A methionine in a loop of the target, a DUF2771 domain-containing protein from Streptomyces, offers a long, flexible, oily side chain at one end of the binding site. The rest of the site mixes small and hydrophobic residues with several charges, and a helical minibinder of 89 residues lies across it. Every structure and outcome here comes from computation, with nothing measured at the bench.

The target sequence: MIQLTGKRRRAAAALGAVSAGLLVLSGCDKPTPLATVTVGTESVDTEAACYNDGKAIKESLIQGCLNKKTGPTIEVSADDKVRFGVEPEVAENGWTLFIGGQQAEPEPYHKTYRSIPGSAFFSTAMGEATSTAQVSVVETTGKKLTGIWHFTLKKS

The starting binder: MKKQVAEVDRIFKEARRKYPFSPAERAVFNEVRVGARFAYATGEKEALEKELRHLKKIYNALKGKDMKSILEFLSYLIEYMEAFLKENQ

That methionine is M126, and it meets the binder's R16 in helix 1. Binder helix 2 covers the middle of the site, while helix 3 runs past the target's P106 and E107. Each mutant is compared with the parent sequence, meaning the best design up to that point.

## Phenylalanine at 47

A47->F enlarges a helix 3 alanine that only grazes the target's R114. Computed binding goes down. The ring does settle against R114, but the salt bridge from binder E44 to that arginine disappears, so the new contact probably comes at the expense of a more useful one.

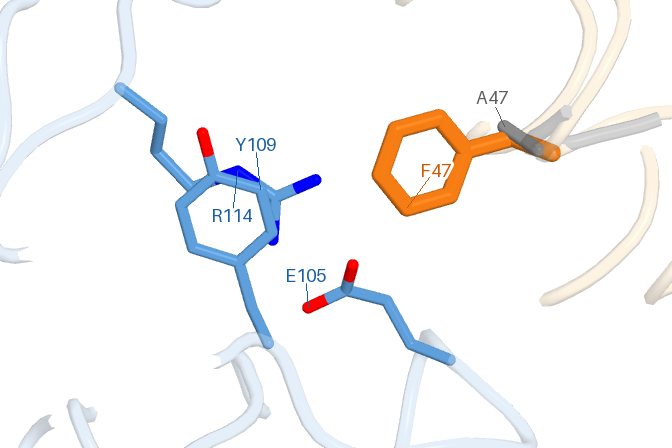
A47->F beside target E105, Y109 and R114, with the old side chain gray, the new one orange and target residues blue. Each close-up shows one of several predicted models, with close polar atoms joined by dashes; the description keeps to bonds found in a majority of the models.

## Positions 38, 41 and 50

F38->L + A41->I + K50->R touches two helices. In helix 2, F38 lies against the target's I99, A104, E105, I116, A120 and F121, and A41 against A120; in helix 3, K50 rests on target E107. The mutant ranks far worse. No reliable binding mode emerges, so there are no new contacts to read and no single mutation can be blamed.

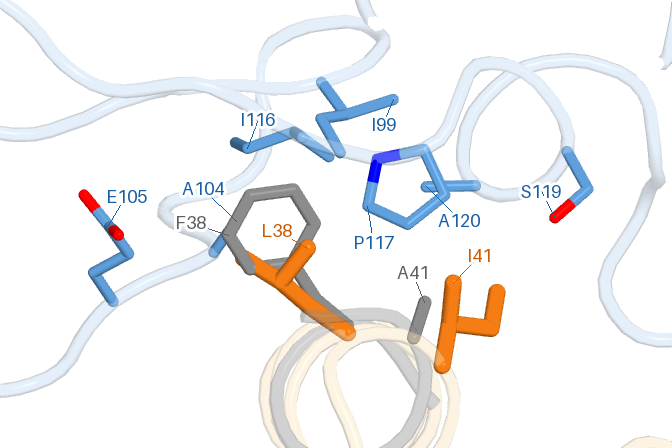
F38->L and A41->I among target I99, A104, E105, I116, P117, S119 and A120.

## Glutamine at 13

K13->Q removes a charge from helix 1, where the lysine makes no persistent contact with the target. The prediction is essentially unchanged. Glutamine brushes target A125, and binder R37 loses its hydrogen bond to S123, neither with much apparent net effect. The parent sequence stays.

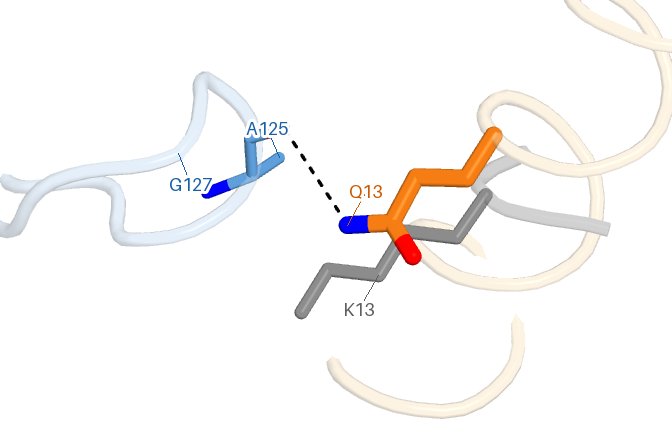
K13->Q near target A125 and G127.

## Serine at 50

K50->S shortens the lysine that lies along target E107. This mutant underperforms in silico. Serine hydrogen-bonds to the glutamate, but a small neutral hydroxyl is probably a poor substitute for a long, positive side chain next to an acid.

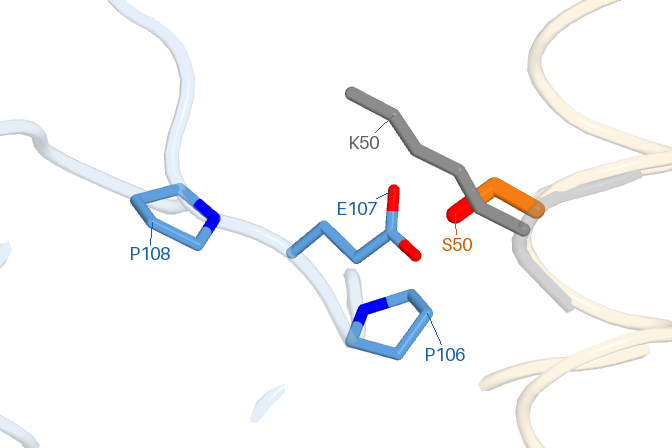
K50->S beside target P106, E107 and P108.

## Positions 1, 2 and 51

In M1->D + K2->E + E51->Y, the outgoing M1 skims target P117, K2 forms a salt bridge with D79, and E51 in helix 3 lightly meets P106. The mutant comes out about level and is not kept. Both new acids lack steady contacts, while the tyrosine leans on P106. Either the D79 bridge is worth little or the tyrosine offsets its loss; the combination cannot tell us which.

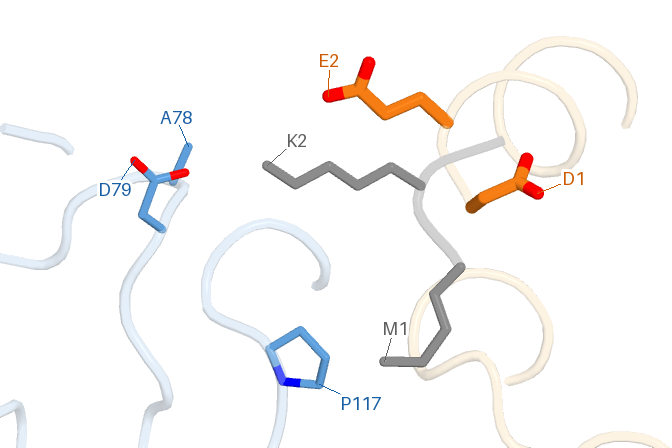
K2->E and M1->D near target A78, D79 and P117.

## Glutamine at 51

E51->Q swaps the acid at the edge of target P106 for an amide of nearly the same shape. The mutation is computed to be favorable and enters the parent sequence. Glutamine touches P106 just as lightly, so contacts do not explain the gain. One possibility is that dropping a negative charge eases repulsion from the target's E105 and E107.

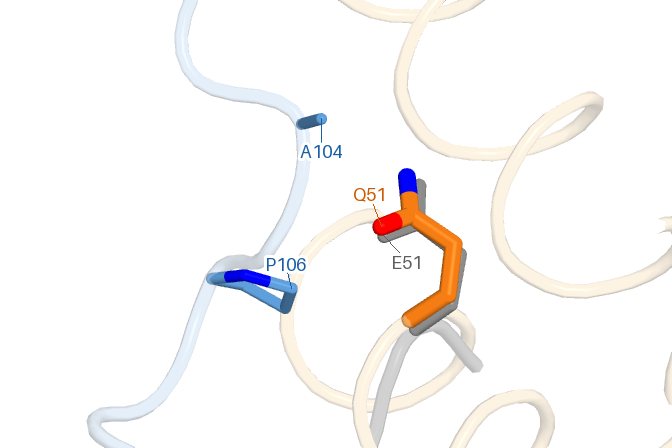
E51->Q next to target A104 and P106.

## Tryptophan at 50

K50->W puts a large aromatic group where lysine lies against target E107. Computed binding falls sharply, and the model cannot place the binder with confidence. Tryptophan, like serine, gives up the positive charge, and its rigid bulk may also be hard to fit against this loop.

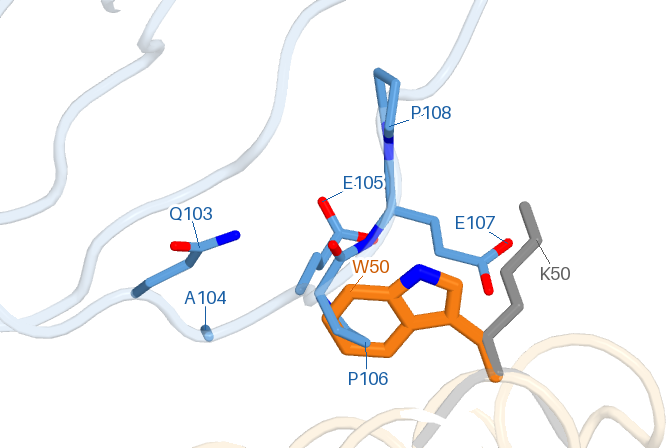
K50->W, laid onto the earlier design's pose, with target Q103 through P108.

## Valine at 38

F38->V trims the ring that spans the target's I99, A104, E105, I116, A120 and F121. The mutant comes out far ahead in the prediction and becomes the parent sequence. Valine keeps only A104 and E105, but binder R37 now rests against A120 and K50 gains a salt bridge to E107.

A plausible reading is that phenylalanine is too big here, and a compact hydrophobe lets the neighboring residues seat better. Leucine, also smaller than phenylalanine, arrived with other mutations and so gave no clean test of that idea.

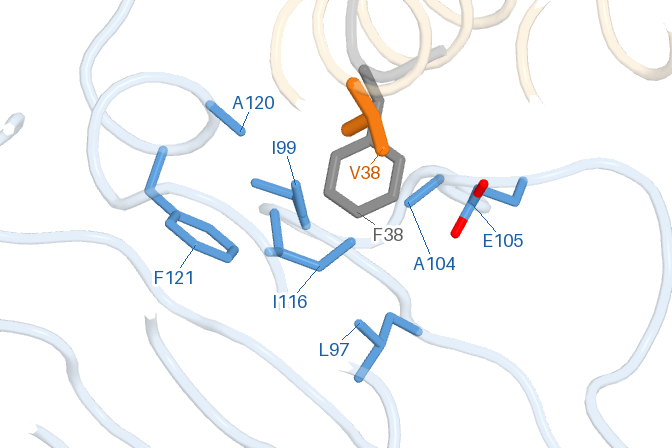
F38->V facing target L97, I99, A104, E105, I116, A120 and F121.

## Asparagine at 47

A47->N adds a polar amide where alanine now makes glancing contact with target E105 and R114. The result is computed to be strongly unfavorable. Asparagine makes the same faint contacts, while the binder loses the E44 bridge to R114 and the contacts of V38 with A104 and R33 with M126. Both larger residues tried at 47 cost that bridge, which suggests there is little spare room.

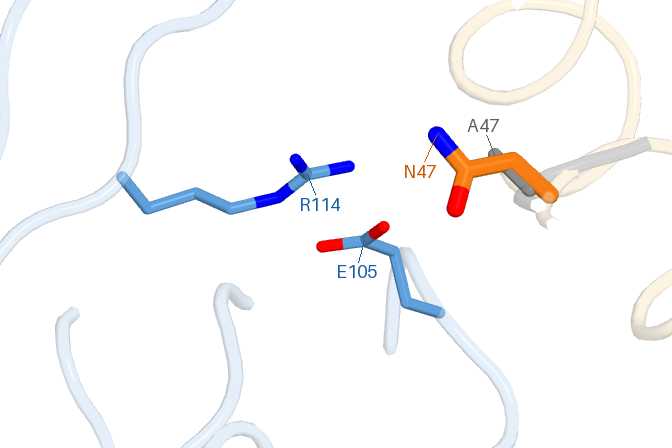
A47->N alongside target E105 and R114.

## Positions 5, 13 and 35

V5->L + K13->A + G35->P alters helices 1 and 2. In the parent sequence, V5 just reaches target S119, K13 now lies against A125, and G35 grazes A104. The mutant outperforms in silico, and all three mutations are carried forward.

L5 makes fuller contact with S119, A13 skims A125 and M126, and P35 sits lightly by Q103, A104 and E105. Binder R33 gains a hydrogen bond to S123 and V38 reaches I116, although R37 no longer nestles against A120. A modest reseating of the helices may be responsible, but the credit belongs to the set.

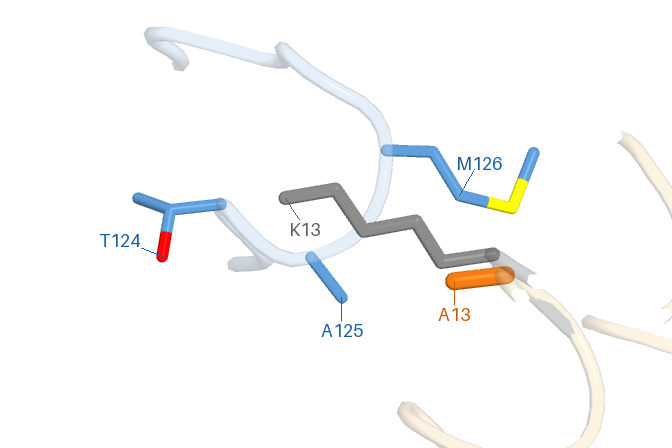
K13->A near target T124, A125 and M126.

## Lysine at 38

V38->K introduces a charge where valine fits against target A104, E105 and I116. It ranks much worse, with no dependable placement of the binder. Although E105 is close, the patch is largely nonpolar, and a long lysine would likely be both crowded and cut off from water.

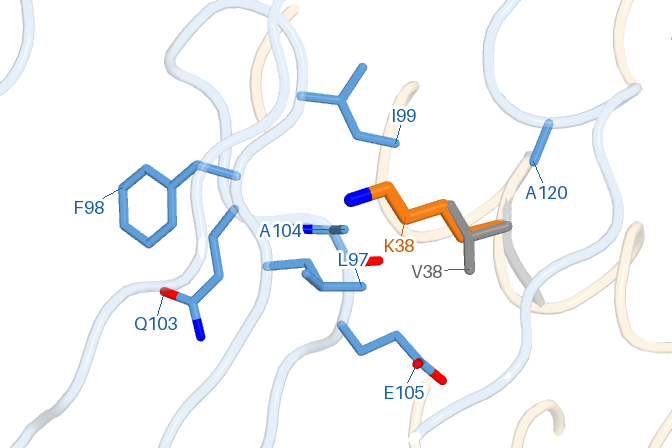
V38->K, laid onto the earlier design's pose, with target L97, F98, I99, Q103, A104, E105 and A120.

## Positions 33, 41 and 42

R33->M + A41->L + T42->S lies entirely in helix 2. R33 hydrogen-bonds to target S123, lies along M126 and pairs with E128; A41 sits against P117 and A120; T42 grazes R114, I116 and P117. The mutant finishes far behind in the prediction.

Methionine contacts only A125, leucine keeps only A120, and serine skims R114 and P117. Binder P35 moves closer to A104, but helix 1 loses its contacts from K2 to D79, L5 to S119 and D9 to A125. Losing the arginine's polar bonds and crowding position 41 are both plausible causes, and neither is isolated.

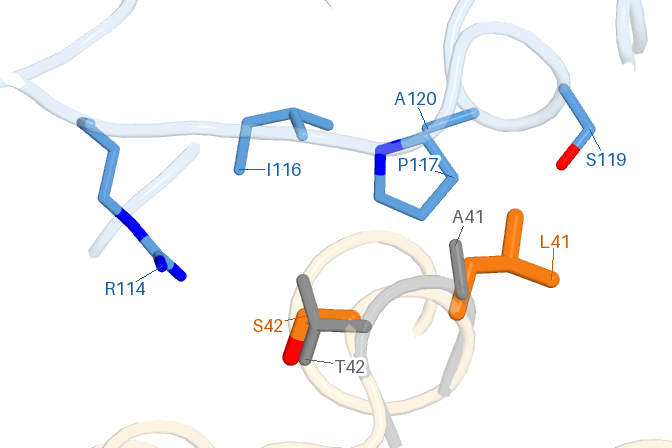
A41->L and T42->S by target R114, I116, P117, S119 and A120.

## Tyrosine at 54

H54->Y enlarges the helix 3 ring that rests on target P106. Computed binding drops. Tyrosine keeps the proline contact, but the far end of the site rearranges: binder R33 shifts to A125 and the T124 backbone, R33 and F29 both leave M126, and D9 leaves A125. The larger ring may tilt the binder enough to loosen its hold on that loop.

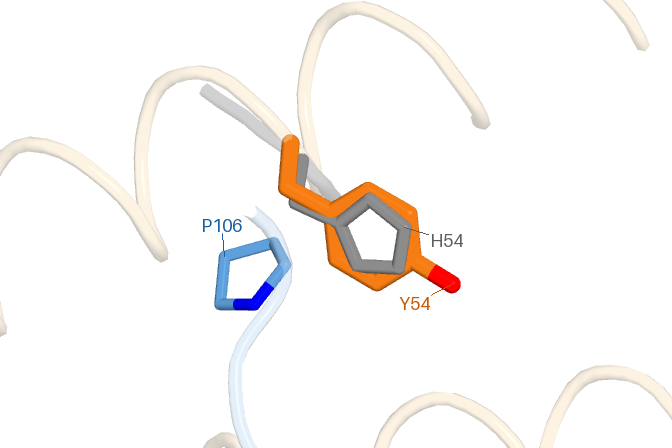
H54->Y against target P106.

## Phenylalanine at 5

L5->F places an aromatic ring where leucine meets target S119. The mutant underperforms by a wide margin in silico. The S119 contact survives, but helix 2 loses F29 against M126, the R33 bridge to E128 and the R37 hydrogen bond to the F122 backbone. This position accommodates valine or leucine, whereas a ring probably wedges the partners apart.

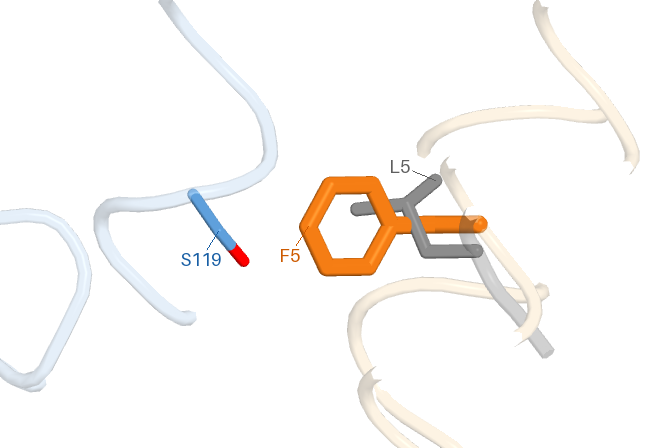
L5->F against target S119.

## Positions 29, 31 and 37

F29->K + E31->K + R37->I changes three residues of helix 2. F29 lies against target M126, E31 brushes Q102, and R37 hydrogen-bonds to the backbone of S119, A120 and F122. The combination ranks far worse.

Neither lysine finds a steady partner. Isoleucine, whose side chain cannot donate hydrogen bonds, meets A125 and M126 instead. Binder R16 and R33 leave M126 as V34 moves onto it, D9 replaces R33 at S123, and R33 bonds to the A125 backbone. The binder seems to slip out of register, perhaps because the R37 anchor and the F29 contact vanish together.

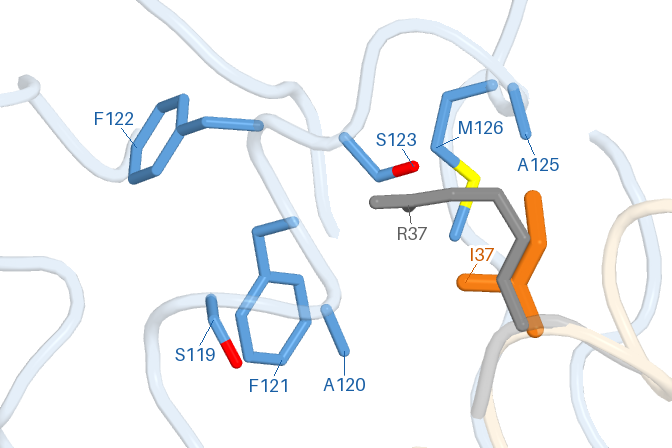
R37->I with target S119, A120, F121, F122, S123, A125 and M126.

## What this target wants

The best design carries V5->L + K13->A + G35->P + F38->V + E51->Q. It ranks far better than the start, and its interface is predicted with confidence.

The final binder: MKKQLAEVDRIFAEARRKYPFSPAERAVFNEVRVPARVAYATGEKEALEKQLRHLKKIYNALKGKDMKSILEFLSYLIEYMEAFLKENQ

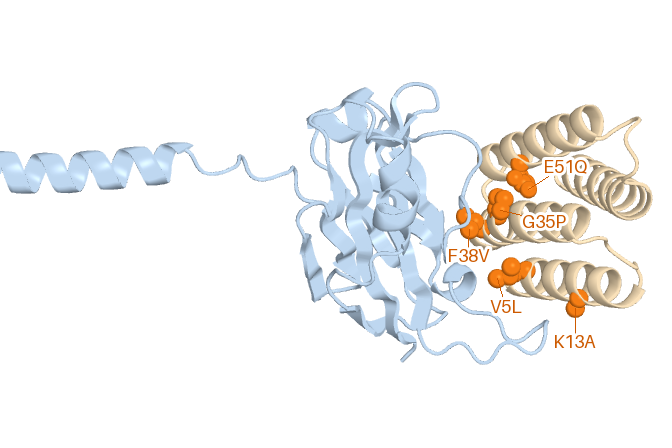
The final complex, with the target pale blue, the binder pale orange and side chains that differ from the start as orange spheres.

The predictions favor a compact hydrophobic center on binder helix 2. Valine at 38, against target A104, E105 and I116, has the clearest support and is preferred to phenylalanine or lysine. Beside it, V34 covers I99, Q102 and A104, and A41 fits against P117 and A120. Larger residues at 41 appear only in poorly ranked combinations.

Around the target's methionine loop, the favored arrangement gathers binder R16, F29 and R33 on M126. R33 also bonds to S123 and E128, while R37 donates hydrogen bonds to the backbone of S119, A120 and F122. Both arginines look worth keeping, though neither is tested alone. Leucine at 5, against S119, is favored together with A13 and P35.

On the other side, the predictions favor positive K50 and R53 facing target E107, neutral Q51 and histidine at 54 by P106, and alanine at 47, which leaves E44 paired with R114. The bridge from binder K2 to D79 appears less essential. The things to avoid are aromatic bulk at 5, 38, 47 and 50, tyrosine at 54, asparagine at 47, a charge at 38 and loss of the charge at 50.